Interviewer: The target is a HicB family antitoxin from a Streptococcus type II toxin-antitoxin system.

Target sequence: MMLKAYPAIFHKEINGYWVEVPEFAGGTQGGNFEEAMMNAQEFLQAILETHQKEGITWPNPSDMEQKSCTDSSANLVKVEVHENQLKL

Starting antibody Fv, with VH and VL each numbered sequentially: VH: QVQLVQSGAEVKKPGASVKVSCRASGYTFTNYLISWVRQAPGQGLEWMGWIIFNIGYTDYSQKLQGRVTMTTDTSTNTVYMELRTLQSDDTAVYYCARPDSEGKFFFLRFGMDVWGQGTTVTVSS VL: DVVMTQSPLSLPVTLGQPASISCRSSQSPTKSQLYFGLNWFQQGPGQSPRRLIYKVSKRASGVPDRFSGSGSGTDFTLKISRVEAEDVGVYYCMQGLDTSATFGGGTKVEIK

Structure prediction before any mutation:
Amino acid sequence: MMLKAYPAIFHKEINGYWVEVPEFAGGTQGGNFEEAMMNAQEFLQAILETHQKEGITWPNPSDMEQKSCTDSSANLVKVEVHENQLKL
Amino acid sequence: QVQLVQSGAEVKKPGASVKVSCRASGYTFTNYLISWVRQAPGQGLEWMGWIIFNIGYTDYSQKLQGRVTMTTDTSTNTVYMELRTLQSDDTAVYYCARPDSEGKFFFLRFGMDVWGQGTTVTVSS
Amino acid sequence: DVVMTQSPLSLPVTLGQPASISCRSSQSPTKSQLYFGLNWFQQGPGQSPRRLIYKVSKRASGVPDRFSGSGSGTDFTLKISRVEAEDVGVYYCMQGLDTSATFGGGTKVEIK
């Protein structure tokens, strides 16, 4: 099973979470942590499927650490994506 | 069709503040990013920052950090950009712009496909 | 921050002739950053900018096929195969390699 995990920053807000995914200069949001996590996984699946469709190599995940987060309410999460679960 | 409609021209004195509005219409989805870009007379485009509309998270250019504040009003589908401590070199046309979005996802890298009409701000003594 | 350097700054062109505009990034992006991050905008006189090209080479909706984009590494090119009168204006490249966006300095296309 080929597994990659990309760093994502989960910013807690009054109305839920927004999720920053630095590798791809984008992200998503959710009304709670579980929804935000599910949406972050979907985000990564969608963008990496586009990489495969266009013949672009998946980027290597960065070595971002929790201490890089300046927002004390933010959590760094390594979001998993399974290569063999992508649509082809 | 998606449109971004901005507030009208402003004339300000040095040291004042300006607050420009940008209202989205033709699209009711609230989960997208709005960027602000300005253009001084005869000059190129300068990115100022962005805001995630629904949750109000912001990131500002280093040049403007401390002088710019972006806010949202979700009930009116409107974003505001306020620039404080105006100087004459802040004279510019100020644009709001939306990058492509795809449902619940947003991307800076897809560029800015919808632009407002621009708001001229003149700072003079 | 990424710096985008455009050349030439001014490009006088004869109607019906080709035009070529260069944009160079100060950072060498990954293929992923390159594919998603490079855009070209056109700004006609007195108008808001409009997007011409995204993803390096993809034309935005309604953009004529005389416009094409290409590039690799740090070097990118916008070509107009046959310049028409409505193509007058300033062209900007833009790259978003991180969470911010950076525009090139612009290239003014004029009919000589």

All structures and binding changes here are computed predictions, with no measurement to confirm them.

The first variant has tryptophan in place of VH Tyr57, and leucine in place of both VH Arg109 and VL Tyr35. What happens?

Designer: The starting design has no reliable placement on the target, so I cannot say what its residues touch. Predicted affinity is about the same, and the start remains the current lead.

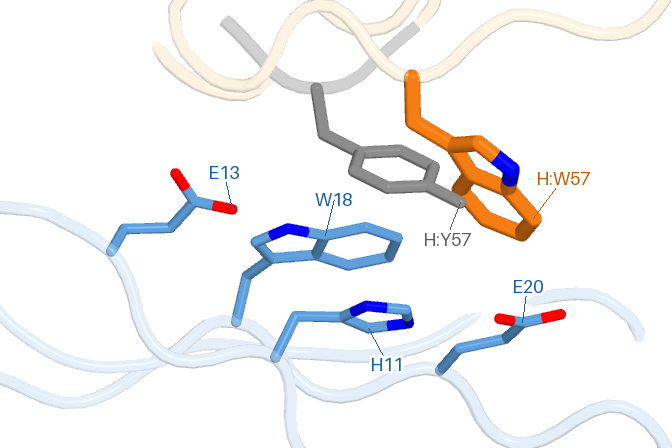
Tryptophan (orange) in place of VH Tyr57 (gray), with target His11, Glu13, Trp18 and Glu20 in blue. Throughout, dashed lines are the polar contacts of just the one model drawn; a bond that most other predictions lack is treated as absent in the text.

Interviewer: What about methionine in place of VH Phe106, lysine in place of VH Arg109 and asparagine in place of VL Asp98?

Designer: The predicted effect is neutral. VH 106 stays hydrophobic and VH 109 stays positive, while VL 98 loses its charge. The binding geometry is still uncertain.

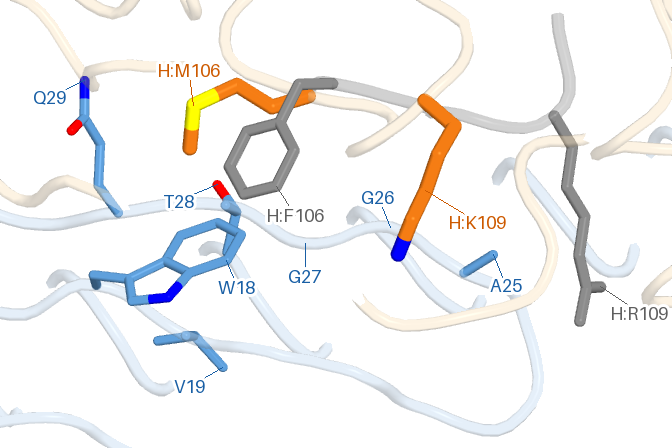
Methionine at VH 106 and lysine at VH 109, with target Trp18 and Ala25 through Gln29.

Interviewer: And glutamate in place of VH Asn54, glutamine in place of VH Leu108 and tyrosine in place of VL Phe36?

Designer: Making these three loops more polar leaves predicted binding essentially unchanged. There are no dependable contacts to interpret.

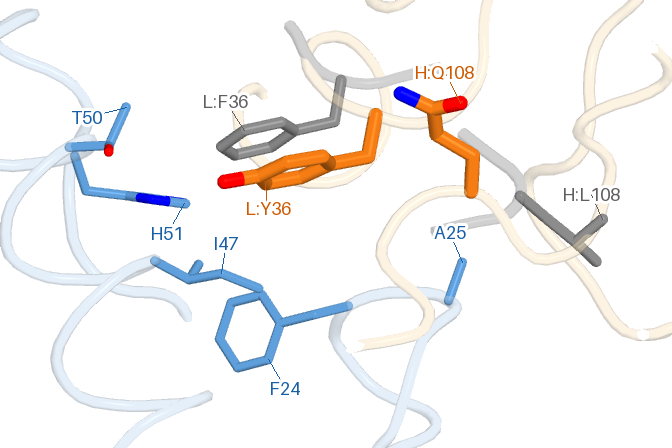
Tyrosine at VL 36 and glutamine at VH 108, with target Phe24, Ala25, Ile47, Thr50 and His51.

Interviewer: Next come glutamine in place of VH Phe106, tyrosine in place of VH Phe107 and tryptophan in place of VL Tyr35.

Designer: That set is predicted to weaken binding. Losing hydrophobic surface in CDR-H3, the third VH binding loop, may be costly, but I cannot separate the replacements.

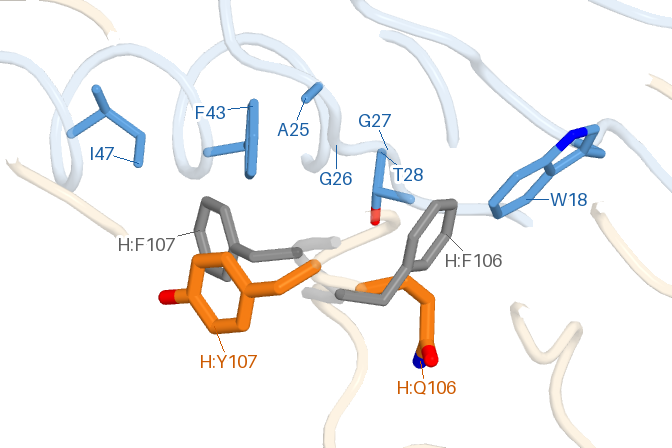
Glutamine at VH 106 and tyrosine at VH 107, with target Trp18, Gly26, Gly27, Phe43 and Ile47.

Interviewer: What does histidine in place of VH Phe105 do alone?

Designer: Predicted affinity hardly moves. The smaller ring can form hydrogen bonds, but the complex is too uncertain to show any partner for it.

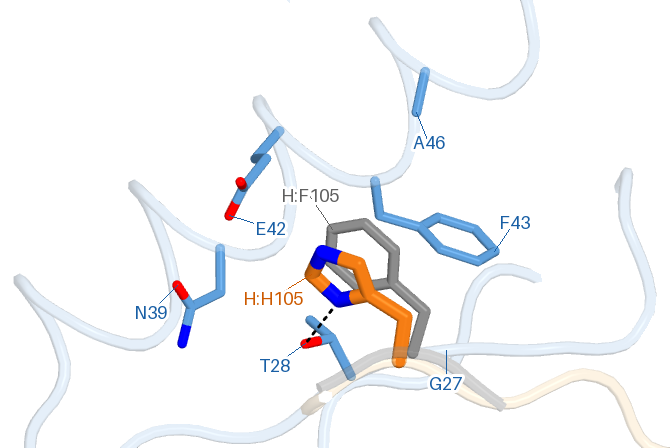
Histidine at VH 105, with target Thr28, Asn39, Glu42 and Phe43.

Interviewer: Take asparagine in place of VH Phe106, tyrosine in place of VH Phe107 and tryptophan in place of VL Phe36.

Designer: The predicted effect is negative. As in the glutamine variant at VH 106, a polar amide sits beside a new tyrosine. That pairing may be unfavorable, though both variants also alter VL.

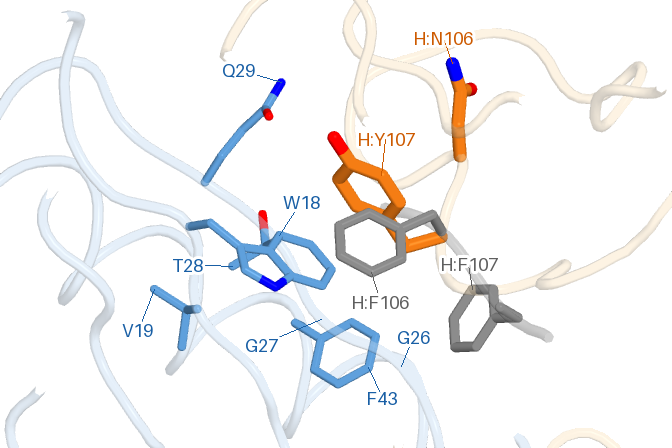
Asparagine at VH 106 and tyrosine at VH 107, with target Trp18, Gly26, Gly27 and Phe43.

Interviewer: How about tryptophan in place of VH Phe106, asparagine in place of VL Tyr35 and arginine in place of VL Phe36?

Designer: Predicted binding is level with the current lead. Variants with methionine or tryptophan at VH 106 hold steady while those with amides slip, which tentatively suggests a preference for hydrophobic bulk.

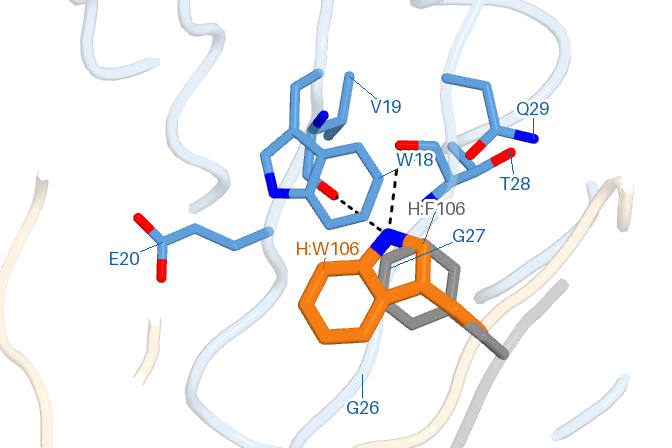
Tryptophan at VH 106, with target Trp18, Glu20, Gly26 and Gly27.

Interviewer: Now threonine in place of VH Ile52, aspartate in place of VH Ile55 and histidine in place of VH Phe105?

Designer: Predicted affinity is lower. Since the histidine alone is neutral, suspicion falls on making the two CDR-H2 isoleucines polar, although no trustworthy structure shows why.

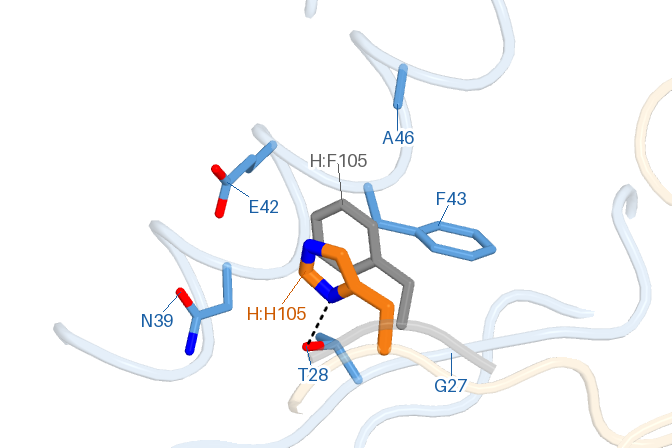
The histidine replacement at VH 105, with target Thr28, Asn39, Glu42 and Phe43.

Interviewer: And just threonine in place of VH Asn31?

Designer: Exchanging these small polar residues in CDR-H1 makes no appreciable difference to predicted binding. The start is still the current lead.

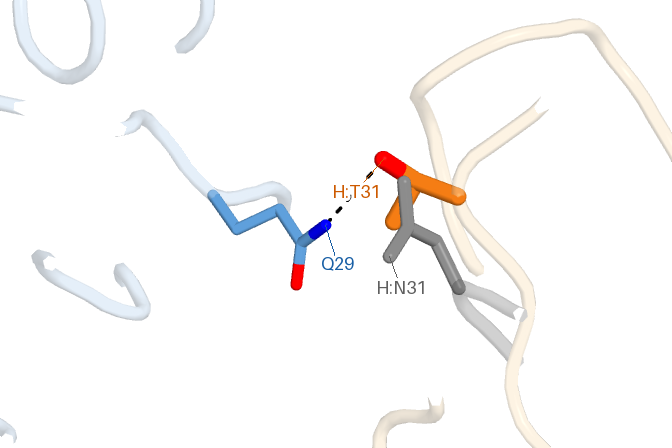
Threonine at VH 31, with target Gln29.

Interviewer: What comes of histidine in place of VH Tyr32, tyrosine in place of VH Phe107 and glutamine in place of VH Arg109?

Designer: The old contacts are again unknown. This combination is predicted to strengthen binding and becomes the current lead, now with a credible placement. VH Tyr107 rests against Phe43 in a target helix, VH Gln109 lies against target Ala25, and VH His32 makes no consistent contact.

Aromatic packing may help, and glutamine may fit by the small alanine more easily than a long, charged arginine. No single replacement earns the credit, especially as VH Tyr107 also appears in two variants with lower predicted affinity.

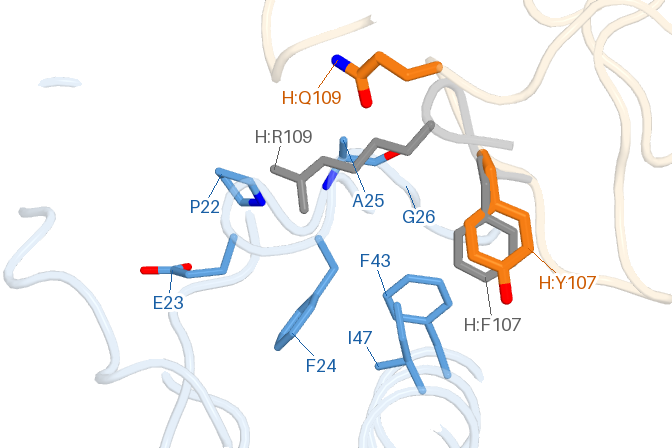
Tyrosine at VH 107 and glutamine at VH 109, with target Phe24, Ala25, Phe43 and Ile47.

Interviewer: On that background, what about histidine in place of VH Phe105?

Designer: The phenylalanine touches target Thr28, Glu42 and Phe43. The predicted effect is positive, so histidine joins the current lead. It keeps those neighbors, reaches target Asn39 and hydrogen-bonds to Thr28. VH Gln109 also gains a hydrogen bond to the backbone of target Phe24. Meanwhile VH Asn31 loses its bond to target Gln29, and VH Leu108 and VL Phe36 leave target Ala25 and Ile47, respectively.

A polar ring probably suits this largely polar site. The same replacement is neutral in the starting design, so its benefit seems to depend on how the surrounding loop is seated.

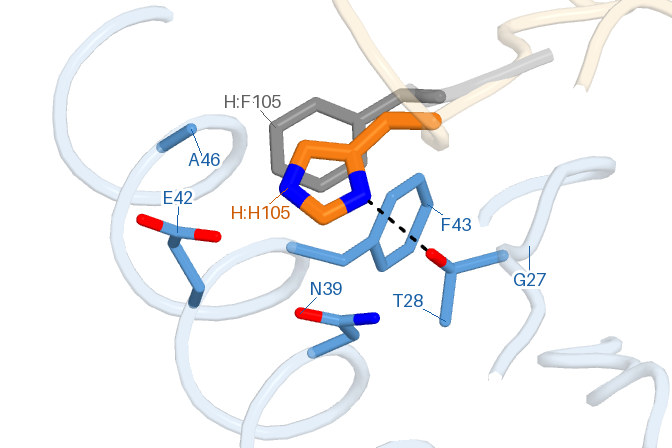
Histidine in place of VH Phe105, with target Thr28, Asn39, Glu42 and Phe43.

Interviewer: Consider tyrosine in place of VH His105, aspartate in place of VL Phe36 and asparagine in place of VL Lys58.

Designer: The histidine has the contacts just described, VL Phe36 touches target Ile56, and the lysine has no regular partner. Predicted affinity is far lower, so the current lead stands.

The tyrosine hydrogen-bonds to target Glu42 and still touches Phe43, but loses Thr28 and Asn39. Neither new VL residue holds a contact. VH Ile55 now meets target Asn15 and VH Lys104 bonds to target Asn39, apparently without compensating. An oversized ring at VH 105 and a charge replacing hydrophobic packing at VL 36 are both plausible causes.

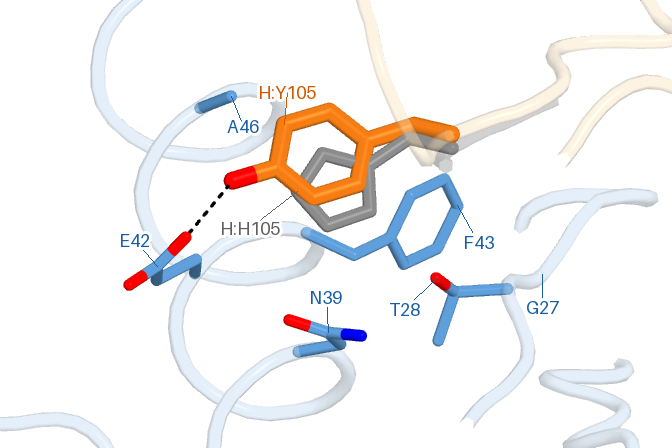
Tyrosine at VH 105, with target Thr28, Asn39, Glu42 and Phe43.

Interviewer: What does arginine in place of VH Tyr57 do?

Designer: The tyrosine lies against target Glu13 and Trp18. Replacing it is predicted to weaken binding, so it stays. Arginine forms a salt bridge with target Glu20, and VL Ser32 picks up target His51, but the tyrosine's packing is gone. I infer that a ring against Trp18 is worth more than this charge pair, which must compete with water.

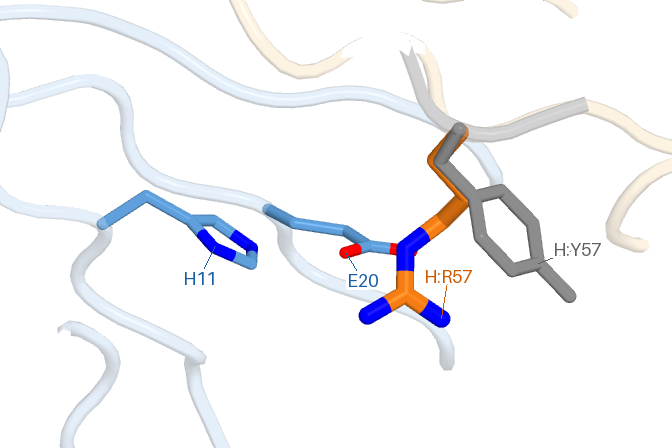
Arginine at VH 57, with target His11 and Glu20 and the old binder overlaid on the new pose.

Interviewer: And glutamine in place of VH Ile55, tyrosine in place of VH Phe110 and tryptophan in place of VL Thr99?

Designer: Beforehand, the isoleucine touches target Glu13, Trp18 and Gln29, the phenylalanine has no lasting contact, and the threonine touches target Glu20. The predicted effect is strongly positive, and all three replacements enter the current lead.

VL Trp99 spreads across target Glu20, Pro22, Ala25 and Gly26 and hydrogen-bonds to the Pro22 backbone. VH Gln55 hydrogen-bonds to target Glu13, and VH Tyr110 reaches target Ile47. VH Leu108 regains target Ala25 and VL Phe36 adds target Glu54, while VH Trp50 and VH Phe106 lose packing with target Trp18 and Thr28, respectively.

Small target residues leave backbone accessible, which probably suits tryptophan's broad ring and its hydrogen-bond donor. Still, each replacement makes a new interaction, so their shares are unknown.

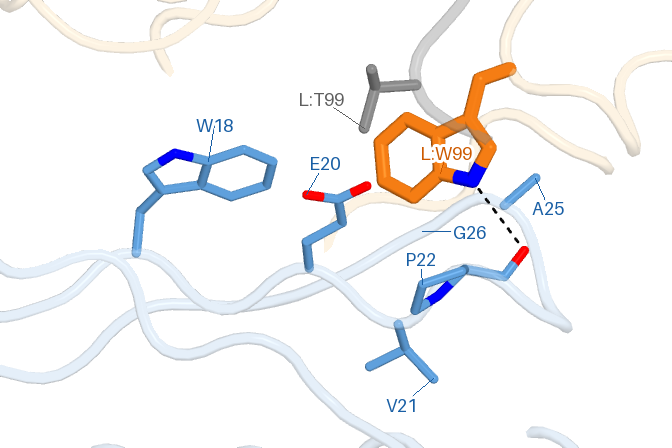
Tryptophan at VL 99, with target Glu20, Pro22, Ala25 and Gly26.

Interviewer: What about leucine in place of VH Glu102?

Designer: That glutamate has no persistent contact with the target. The replacement is predicted to weaken binding greatly and is not kept. Leucine finds no steady partner either, and VH Tyr110 loses target Ile47. The contacts do not explain so large a drop; perhaps glutamate supports the shape of CDR-H3.

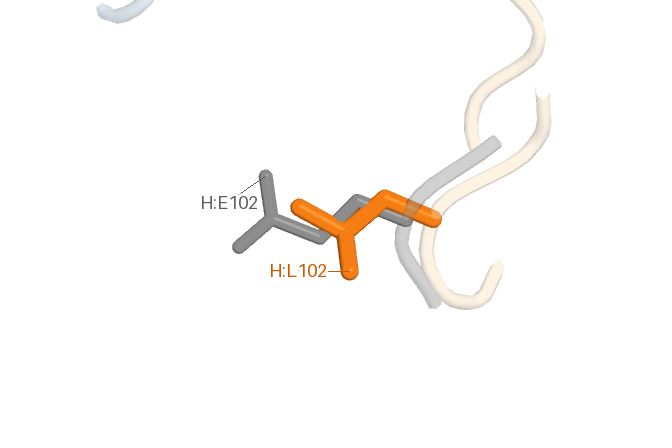
Leucine at VH 102, with no target residue near enough to draw.

Interviewer: And valine in place of VH Thr30, tryptophan in place of VL Phe36 and histidine in place of VL Lys55?

Designer: The threonine's backbone hydrogen-bonds to target Gln29. The phenylalanine sits against target Thr50, His51, Glu54 and Ile56, while the lysine only grazes Thr50. Predicted affinity is lower, and the current lead is unchanged.

The valine merely brushes target Gln29, and the tryptophan trades the phenylalanine's contacts for a glancing one with target Ala25. VL His55 meets target Ile56 and VL Lys58 forms a salt bridge with target Glu54, but VH Tyr110 loses target Ile47 and VL Trp99 loses its hold on target Pro22. The larger ring may fit poorly and shift its neighbors, though that replacement is not isolated.

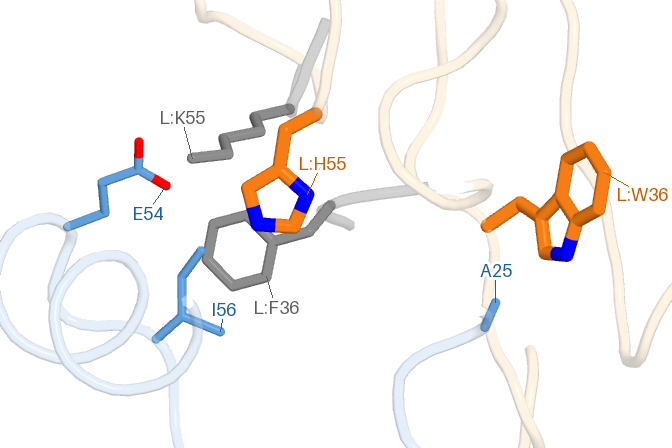
Tryptophan at VL 36 and histidine at VL 55, with target Ala25, Glu54 and Ile56 and the old binder overlaid on the new pose.

Interviewer: Which design comes out best overall?

Designer: The one carrying VH His32, Gln55, His105, Tyr107, Gln109 and Tyr110, plus VL Trp99. Its predicted affinity is far higher than the start's, and its interface is modelled with confidence.

Final sequence: VH: QVQLVQSGAEVKKPGASVKVSCRASGYTFTNHLISWVRQAPGQGLEWMGWIIFNQGYTDYSQKLQGRVTMTTDTSTNTVYMELRTLQSDDTAVYYCARPDSEGKHFYLQYGMDVWGQGTTVTVSS VL: DVVMTQSPLSLPVTLGQPASISCRSSQSPTKSQLYFGLNWFQQGPGQSPRRLIYKVSKRASGVPDRFSGSGSGTDFTLKISRVEAEDVGVYYCMQGLDWSATFGGGTKVEIK

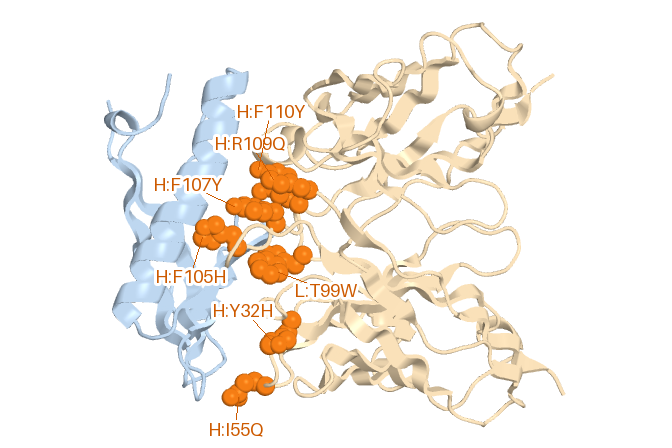
The whole final complex, with the target pale blue, the binder pale orange and side chains that differ from the start as orange spheres.

Interviewer: So what does this target want from a binder?

Designer: The predictions favor a CDR-H3 that runs along the target strand from Ala25 to Gln29, making backbone hydrogen bonds through VH 104, 106, 108 and 109. Within that loop, they favor histidine at 105 to bond with target Thr28 and Glu42, and hydrophobic bulk at 106 against target Trp18, Gly26 and Gly27. Tyrosines at VH 107 and 110 cover target Phe43 and Ile47, and glutamine at VH 109 bonds to the target backbone.

Around that core, they favor VH Ile52, Phe53 and Tyr57 against target Trp18, a hydrogen-bonding amide at VH 55 for target Glu13, tryptophan at VL 99 beside target Pro22, and phenylalanine at VL 36 near the end of the target helix. Among the gains, only VH His105 is isolated; the rest come in groups.

They argue against trading the VH Tyr57 ring for a salt bridge and, less certainly, against amides at VH 106, tyrosine at VH 105, and aspartate or tryptophan at VL 36. They also favor keeping glutamate over leucine at VH 102, even though it has no steady partner on the target.